Side-chain swaps in a nanobody modelled against a DUF6908 protein

The target is a DUF6908 domain-containing protein from Halobacteria.

Target sequence: MEAIKEILASLGIESIEEMTVNESYTIEVYGYEDLTIEKIGPSRVSVAHHYVQRGDLMSDPEIVFHIDNGEWRPVRYTQHPGIHQHNPAGVDVEDFVTQWCENIREQGFVDAAKEMSEGC

Starting nanobody, numbered sequentially like the target: QVQLVESGGGLVQAGGSLRLSCAASGSIGSMKYMGWYRQAPGKERELVAAILSSGRALYADSVKGRFTISRDNAKNTVYLQMNSLKPEDTAVYYCNFESYEFYGDYVDSDTYWGKGTPVTVSS

Predicted starting complex, target first:
């Protein structure tokens, strides 16, 4: 979650209330699938990698978060092939989310977002 | 409910071009993606191209460099420009739309399909 908040902050977004529905940001890092952060509804943000494999659109992963007072609760998790979980009270993927945020930082997505804002 | 209306299919010679259109109407909510699948006789339906709500376009390997997907957000319409068409591209092309649906804190997705528009590429 912290890496995603850092990405948004470098793009000038300090809270998701500043985004309109369907506003999105795609961060590109060579060697990795693009990362997309999108406001999909009130208090809902999707964070995802998408790709095409064997004639299908794939997510690896997509996580939908419900955000309440800056707290990001994962409520829907999709990782193709074959993994899909959803629960309004929250899905139990905290360890994965922690590792994924570290990977996002280590893979250079936070630094790439900073370069996007500087290149404007 | 979302309704999808395809147009632009037809008969074309190999090497030619066609432009498909798909207009979405009705209760259009939070779009996840719009795109095109195709199905040739005796084959499985396969993704051709998709455009995500972010504007990112994804393509099947078989069409990269020849097909271009684009979107007109104001009209909720997606286009598929098909260039350098080959007989292997002959299929029924289906528009596909997926949206997010919200129940309080619960979020799910619904999938919609058009009726299909046939494309025939003659040699």
């Amino acid at each position: 979650m912290e890496a995603i908040k850092e990405i948004l902050a470098s793009l000038g977004i300090e809270s998701i209330e500043e985004m309109t529905v369907n506003e999105s940001y795609t961060i590109e890092v060579y060697g990795y699938e693009d990362l997309t952060i999108e406001k999909i509804g009130p208090s809902r943000v999707s964070v995802a990698h998408h790709y095409v494999q064997r004639g299908d659109l794939m997510s690896d992963p997509e996580i939908v978060f419900h955000i309440d007072n800056g707290e990001w609760r994962p409520v829907r998790y999709t990782q193709h092939p074959g993994i899909h979980q959803h629960n309004p009270a929250g899905v139990d993927v905290e360890d994965f989310v922690t590792q994924w945020c570290e990977n996002i930082r280590e893979q250079g997505f936070v630094d790439a977002a900073k370069e996007m804002s500087e290149g404007c | 409910q979302v309704q999808l209306v395809e147009s632009g299919g037809g008969l074309v010679q190999a090497g030619g071009s066609l432009r498909l259109s798909c207009a979405a109407s009705g209760s259009i909510g939070s779009m996840k993606y719009m795109g095109w699948y195709r199905q040739a006789p005796g084959k499985e339906r396969e993704l051709v191209a998709a455009i995500l709500s972010s504007g990112r376009a994804l393509y099947a390997d078989s069409v990269k460099g020849r097909f271009t997907i684009s979107r007109d957000n104001a009209k909720n319409t997606v286009y598929l420009q098909m260039n350098s068409l080959k007989p292997e591209d002959t299929a029924v092309y289906y528009c596909n739309f997926e949206s997010y649906e919200f129940y309080g804190d619960y979020v799910d997705s619904d999938t919609y399909w058009g009726k299909g528009t046939p494309v025939t590429v003659s040699s």

Every structure here is computed, and each statement about binding is a prediction from a modelled interface, not a measurement.

The first candidate swaps the nanobody's arginine 56 and leucine 58 to proline and valine 107 to threonine. Predicted affinity decreases. In the starting CDR2, Arg56 forms salt bridges with target Glu33 and Asp34, and Leu58 rests on target His50, Tyr51 and Val52. Val107, in CDR3, meets target Val64 and Arg76. The candidate cannot be placed reliably, but prolines may distort CDR2. The starting design remains the running best.

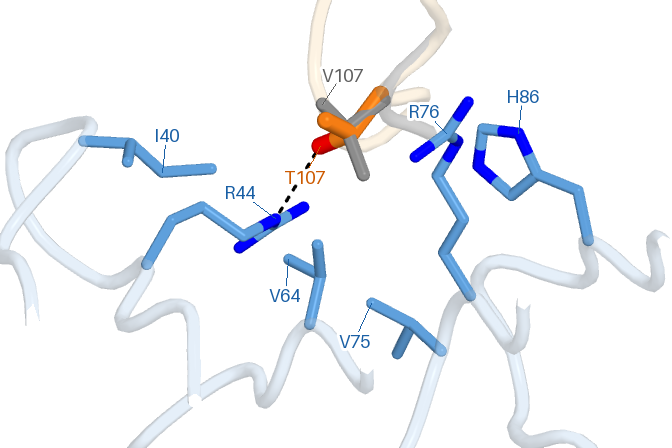
Valine 107 to threonine near target Val64 and Arg76, with the old side chain gray, the new one orange and target residues blue. These views use one predicted model apiece and draw its polar contacts as dashes; the text follows the consensus of the predictions, so the two can differ.

Swapping methionine 31 to arginine, valine 107 to leucine and aspartate 108 to glycine reduces predicted binding. The nanobody's Met31 and Asp108 only graze the target, so Val107 has the most contact to lose. With no dependable model of the complex, the cause stays open.

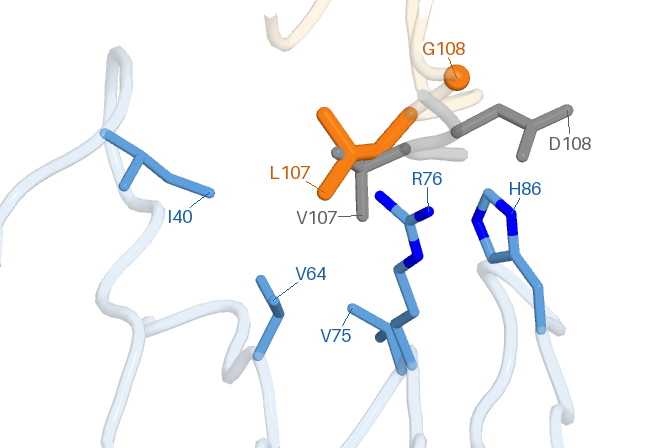
Valine 107 to leucine and aspartate 108 to glycine near target Val64, Arg76 and His86.

With serine 30 to aspartate, leucine 58 to proline and tyrosine 106 to phenylalanine, predicted affinity decreases. Nanobody Ser30 hydrogen-bonds to the backbone of target Ile40, and Tyr106 lies against target His86 and Pro88. The new contacts are uncertain, though the proline would probably give up leucine's nonpolar packing.

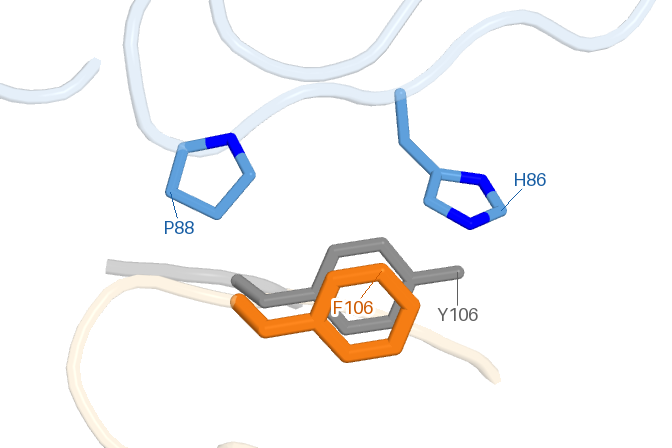
Tyrosine 106 to phenylalanine beside target His86 and Pro88.

The next candidate swaps serine 53 to alanine and arginine 56 to tyrosine, and predicted binding is essentially unchanged. These side chains cannot keep Ser53's hydrogen bond to target Glu38 or Arg56's salt bridges. The binding mode is too uncertain to show what compensates, and neither swap is kept.

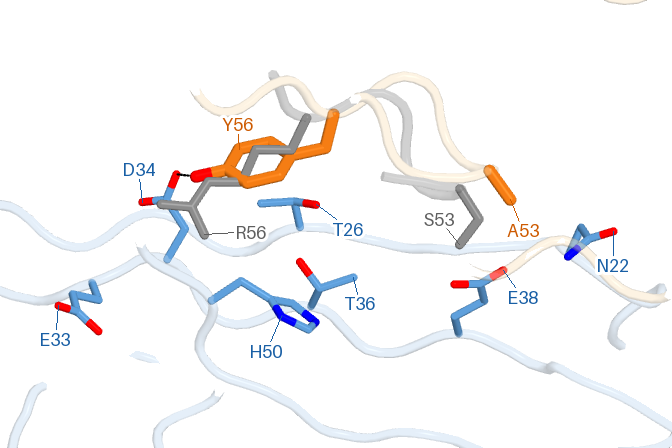
Serine 53 to alanine and arginine 56 to tyrosine near target Glu33, Asp34 and Glu38.

Leucine 58 to isoleucine, aspartate 105 to asparagine and valine 107 to isoleucine together reduce predicted binding. Asparagine lacks the charge that pairs nanobody Asp105 with target Arg44, and both isoleucines reshape packed side chains. Any of these could contribute, and no reliable geometry emerges to separate them.

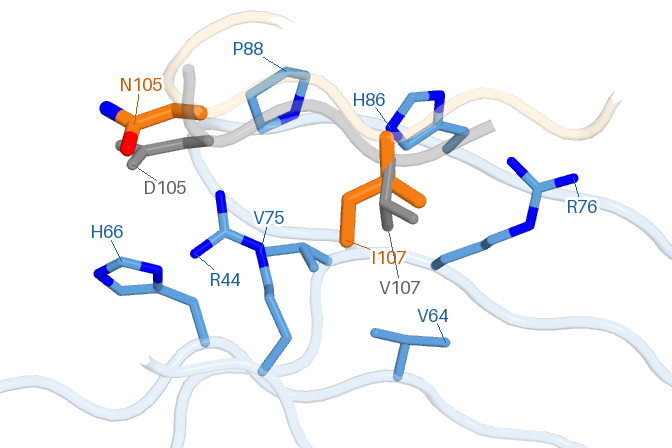
Aspartate 105 to asparagine and valine 107 to isoleucine near target Arg44, Val64 and Arg76.

Swapping tyrosine 33 to phenylalanine, phenylalanine 102 to leucine and serine 109 to glutamate leaves predicted binding about the same. Phe33 still touches target Leu57. Leu102 retains target Arg44 but loses Ile40 and Gly41. Glu109 replaces a hydrogen bond to target Arg76 with a salt bridge, while approaching the like-charged target Glu62. Gains and losses may cancel, and the starting design stays the running best.

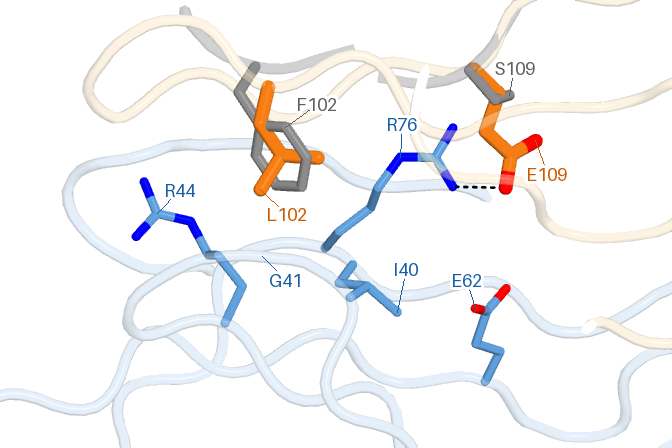
Phenylalanine 102 to leucine and serine 109 to glutamate near target Ile40, Arg44, Glu62 and Arg76.

The seventh candidate swaps arginine 56 to tyrosine and tyrosine 100 to phenylalanine. Predicted affinity increases. Tyr56 trades the salt bridges for packing against target Thr26, Glu28 and Asp34. Phe100, in CDR3, loses a hydrogen bond to target Glu62 but lies against Ile40, Ser46 and Glu62. Elsewhere, nanobody Ser30, Met31 and Ser53 gain contacts with target Ile40, Asn22 and Ser24, respectively. Broader packing plausibly outweighs the lost polar bonds, and both swaps enter the running best.

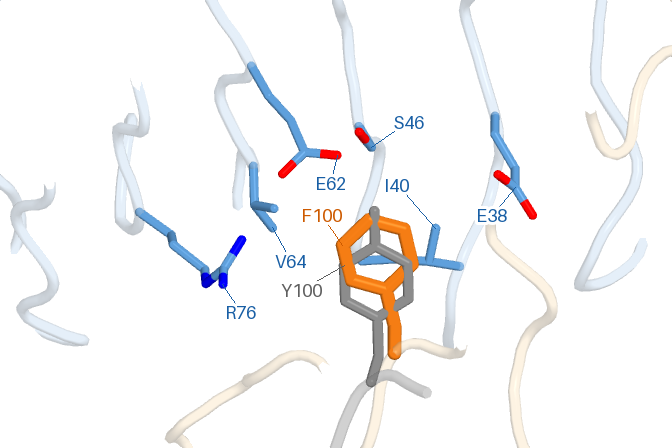
Tyrosine 100 to phenylalanine near target Ile40, Ser46 and Glu62.

When lysine 32 is swapped to tyrosine and tyrosine 33 to threonine, predicted affinity decreases sharply. In the running best, these CDR1 residues supply a salt bridge to target Glu62 and a ring against target Leu57. Removing both the charge and the ring is a likely cause, although no trustworthy structure supports this reading.

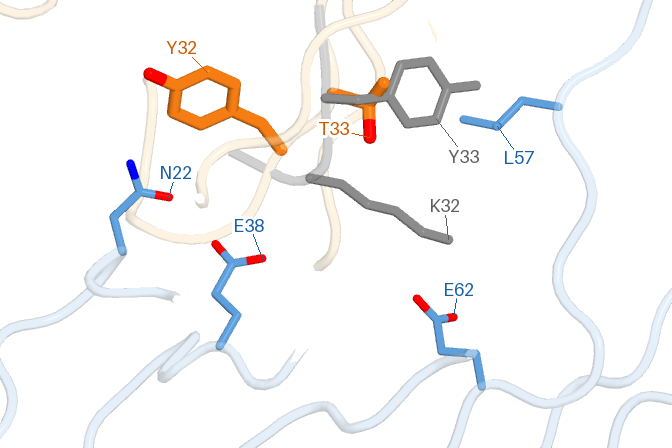
Lysine 32 to tyrosine and tyrosine 33 to threonine, laid onto the earlier design's pose near target Leu57 and Glu62.

A candidate with methionine 31 to histidine, alanine 50 to valine and serine 54 to lysine has greatly reduced predicted binding. Nanobody Met31 bonds through its backbone to target Asn22, and Ala50 brushes target Leu57. Ser54 sits against target Ser24 and Tyr25 and hydrogen-bonds to Thr26. Larger side chains may crowd these sites, but their placement is unresolved.

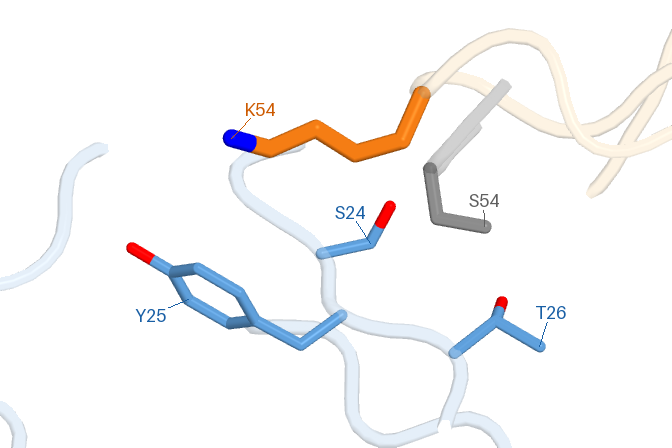
Serine 54 to lysine beside target Ser24, Tyr25 and Thr26.

Swapping only leucine 58 to tyrosine improves predicted binding. In the running best, the leucine packs against just target Val52. Tyrosine also covers target His50 and Leu57 and hydrogen-bonds to Asp34, which suggests that a ring fills this patch better. Nanobody Leu52, Tyr56 and Phe100 gain contacts too, while Ser109 loses its bond to target Arg76. Tyr58 is carried forward.

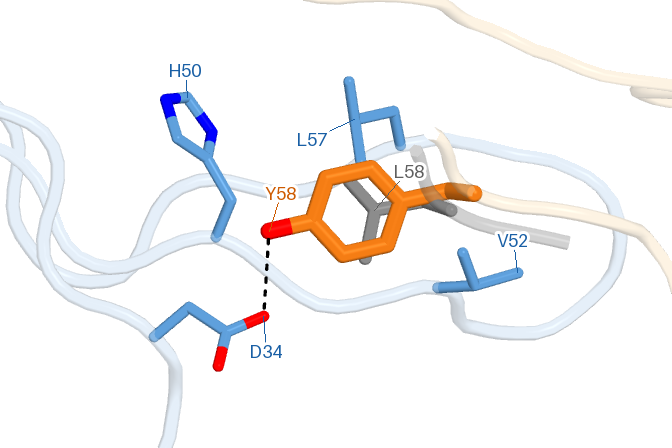
Leucine 58 to tyrosine among target Asp34, His50, Val52 and Leu57.

With serine 30 to lysine and tyrosine 106 to leucine, predicted affinity decreases steeply. A long lysine may not fit where serine meets target Ile40, and leucine lacks the flat face that tyrosine presents to target His86 and Pro88. Both explanations are tentative, since the model does not settle on a clear arrangement.

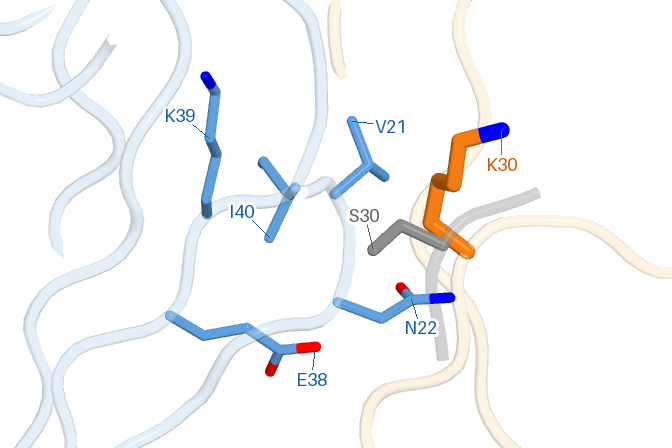
Serine 30 to lysine near target Asn22, Glu38 and Ile40.

The next swaps are tyrosine 56 to asparagine, phenylalanine 100 to tyrosine and tyrosine 106 to threonine. Predicted binding is reduced. Asn56 keeps a hydrogen bond to target Glu28 but no longer packs against it or Asp34, and Thr106 loses target Pro88. Tyr100 gains hydrogen bonds to target Ser46 and Glu62 but leaves Val64. The added bonds apparently do not repay the lost packing.

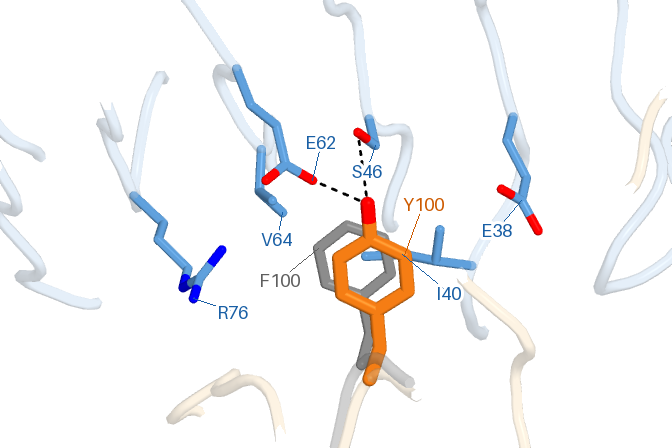
Phenylalanine 100 to tyrosine near target Ile40, Ser46, Glu62 and Val64.

Serine 54 to threonine and valine 107 to isoleucine cause a large decrease in predicted affinity. Each adds only a methyl group, one against target Ser24, Tyr25 and Thr26, the other by target Val64, Arg76 and His86. At least one site may have little spare room, though the modelled complex is too doubtful to say which.

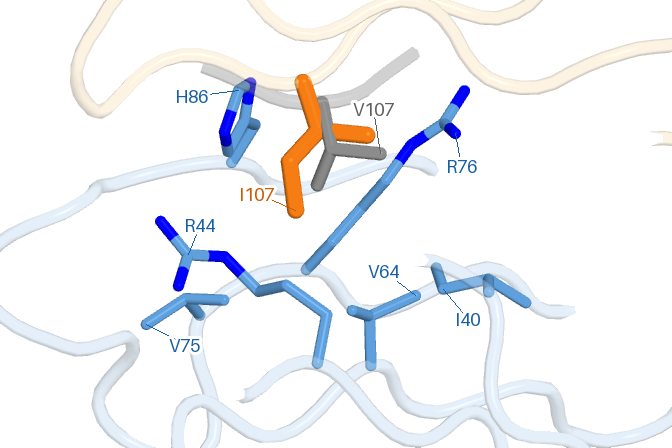
Valine 107 to isoleucine near target Val64, Arg76 and His86.

Swapping tyrosine 58 to phenylalanine and serine 109 to aspartate increases predicted affinity. Phe58 loses the hydrogen bond to target Asp34 but keeps its packing, so the hydroxyl appears dispensable. Where Ser109 only skims target Arg76, Asp109 forms a salt bridge, despite the nearby negative charge of target Glu62. That bridge may outweigh contacts lost by nanobody Tyr56, Phe100 and Val107. Both swaps join the running best.

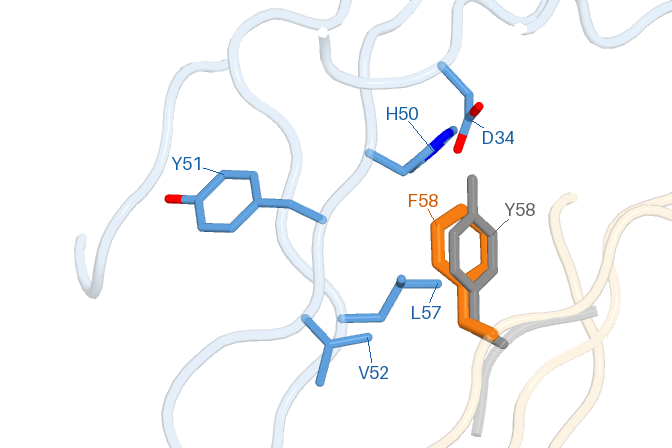
Tyrosine 58 to phenylalanine among target His50, Val52 and Leu57.

With tyrosine 33 to histidine, serine 53 to alanine and aspartate 108 to glycine, predicted binding is improved. His33 maintains the contact with target Leu57, Ala53 gives up the hydrogen bond to target Glu38, and Gly108 stays marginal to target Arg76. The contacts do not explain the gain. All three swaps are kept.

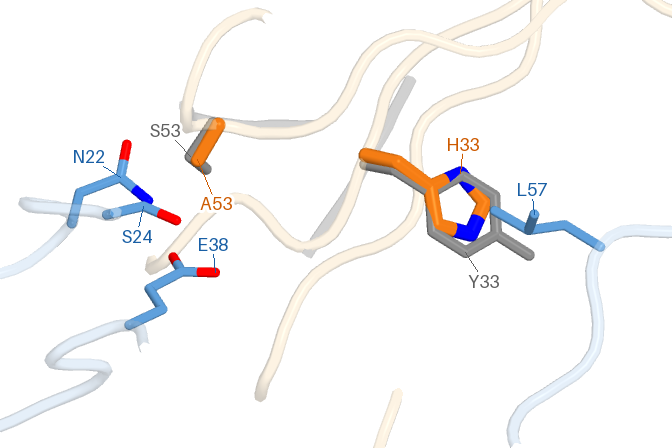
Serine 53 to alanine and tyrosine 33 to histidine near target Asn22, Ser24, Glu38 and Leu57.

This last candidate is the best overall, with a confidently modelled interface and far higher predicted affinity than the start. It carries His33, Ala53, Tyr56, Phe58, Phe100, Gly108 and Asp109.

Final nanobody: QVQLVESGGGLVQAGGSLRLSCAASGSIGSMKHMGWYRQAPGKERELVAAILASGYAFYADSVKGRFTISRDNAKNTVYLQMNSLKPEDTAVYYCNFESFEFYGDYVGDDTYWGKGTPVTVSS

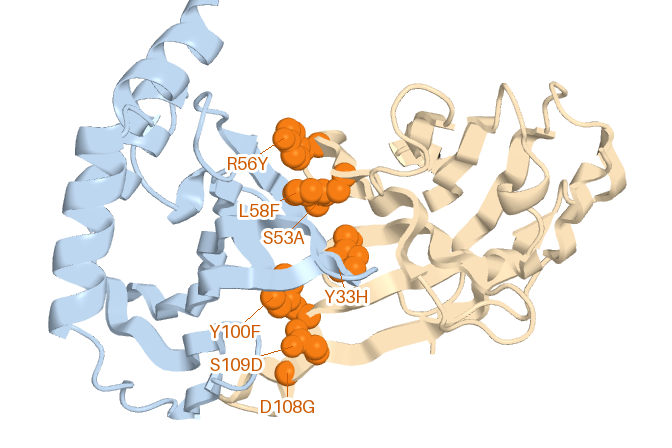
The final complex, with the target pale blue, the nanobody pale orange and side chains that differ from the start as orange spheres.

The predictions favor aromatic packing against this target. The clearest case, and the only swap tested alone, is a ring at nanobody position 58 over target His50, Val52 and Leu57. The best design also places Tyr56 across target Thr26, Glu28 and Asp34, Phe100 and Phe102 by target Ile40, and Tyr106 on target His86 and Pro88. Its framework Leu47 covers target Val52, Gly55 and Asp56. Favored charges are complementary, with nanobody Lys32 facing target Glu62 and Asp109 facing target Arg76.

The predictions also favor keeping the nanobody's small serines at 30 and 54, valine at 107 and a ring at 33. Prolines in CDR2, larger side chains at 30, 54 or 107, and loss of the Lys32 charge or Tyr106 ring appear only in candidates with reduced predicted binding. They are best avoided, although each is tested only alongside other swaps.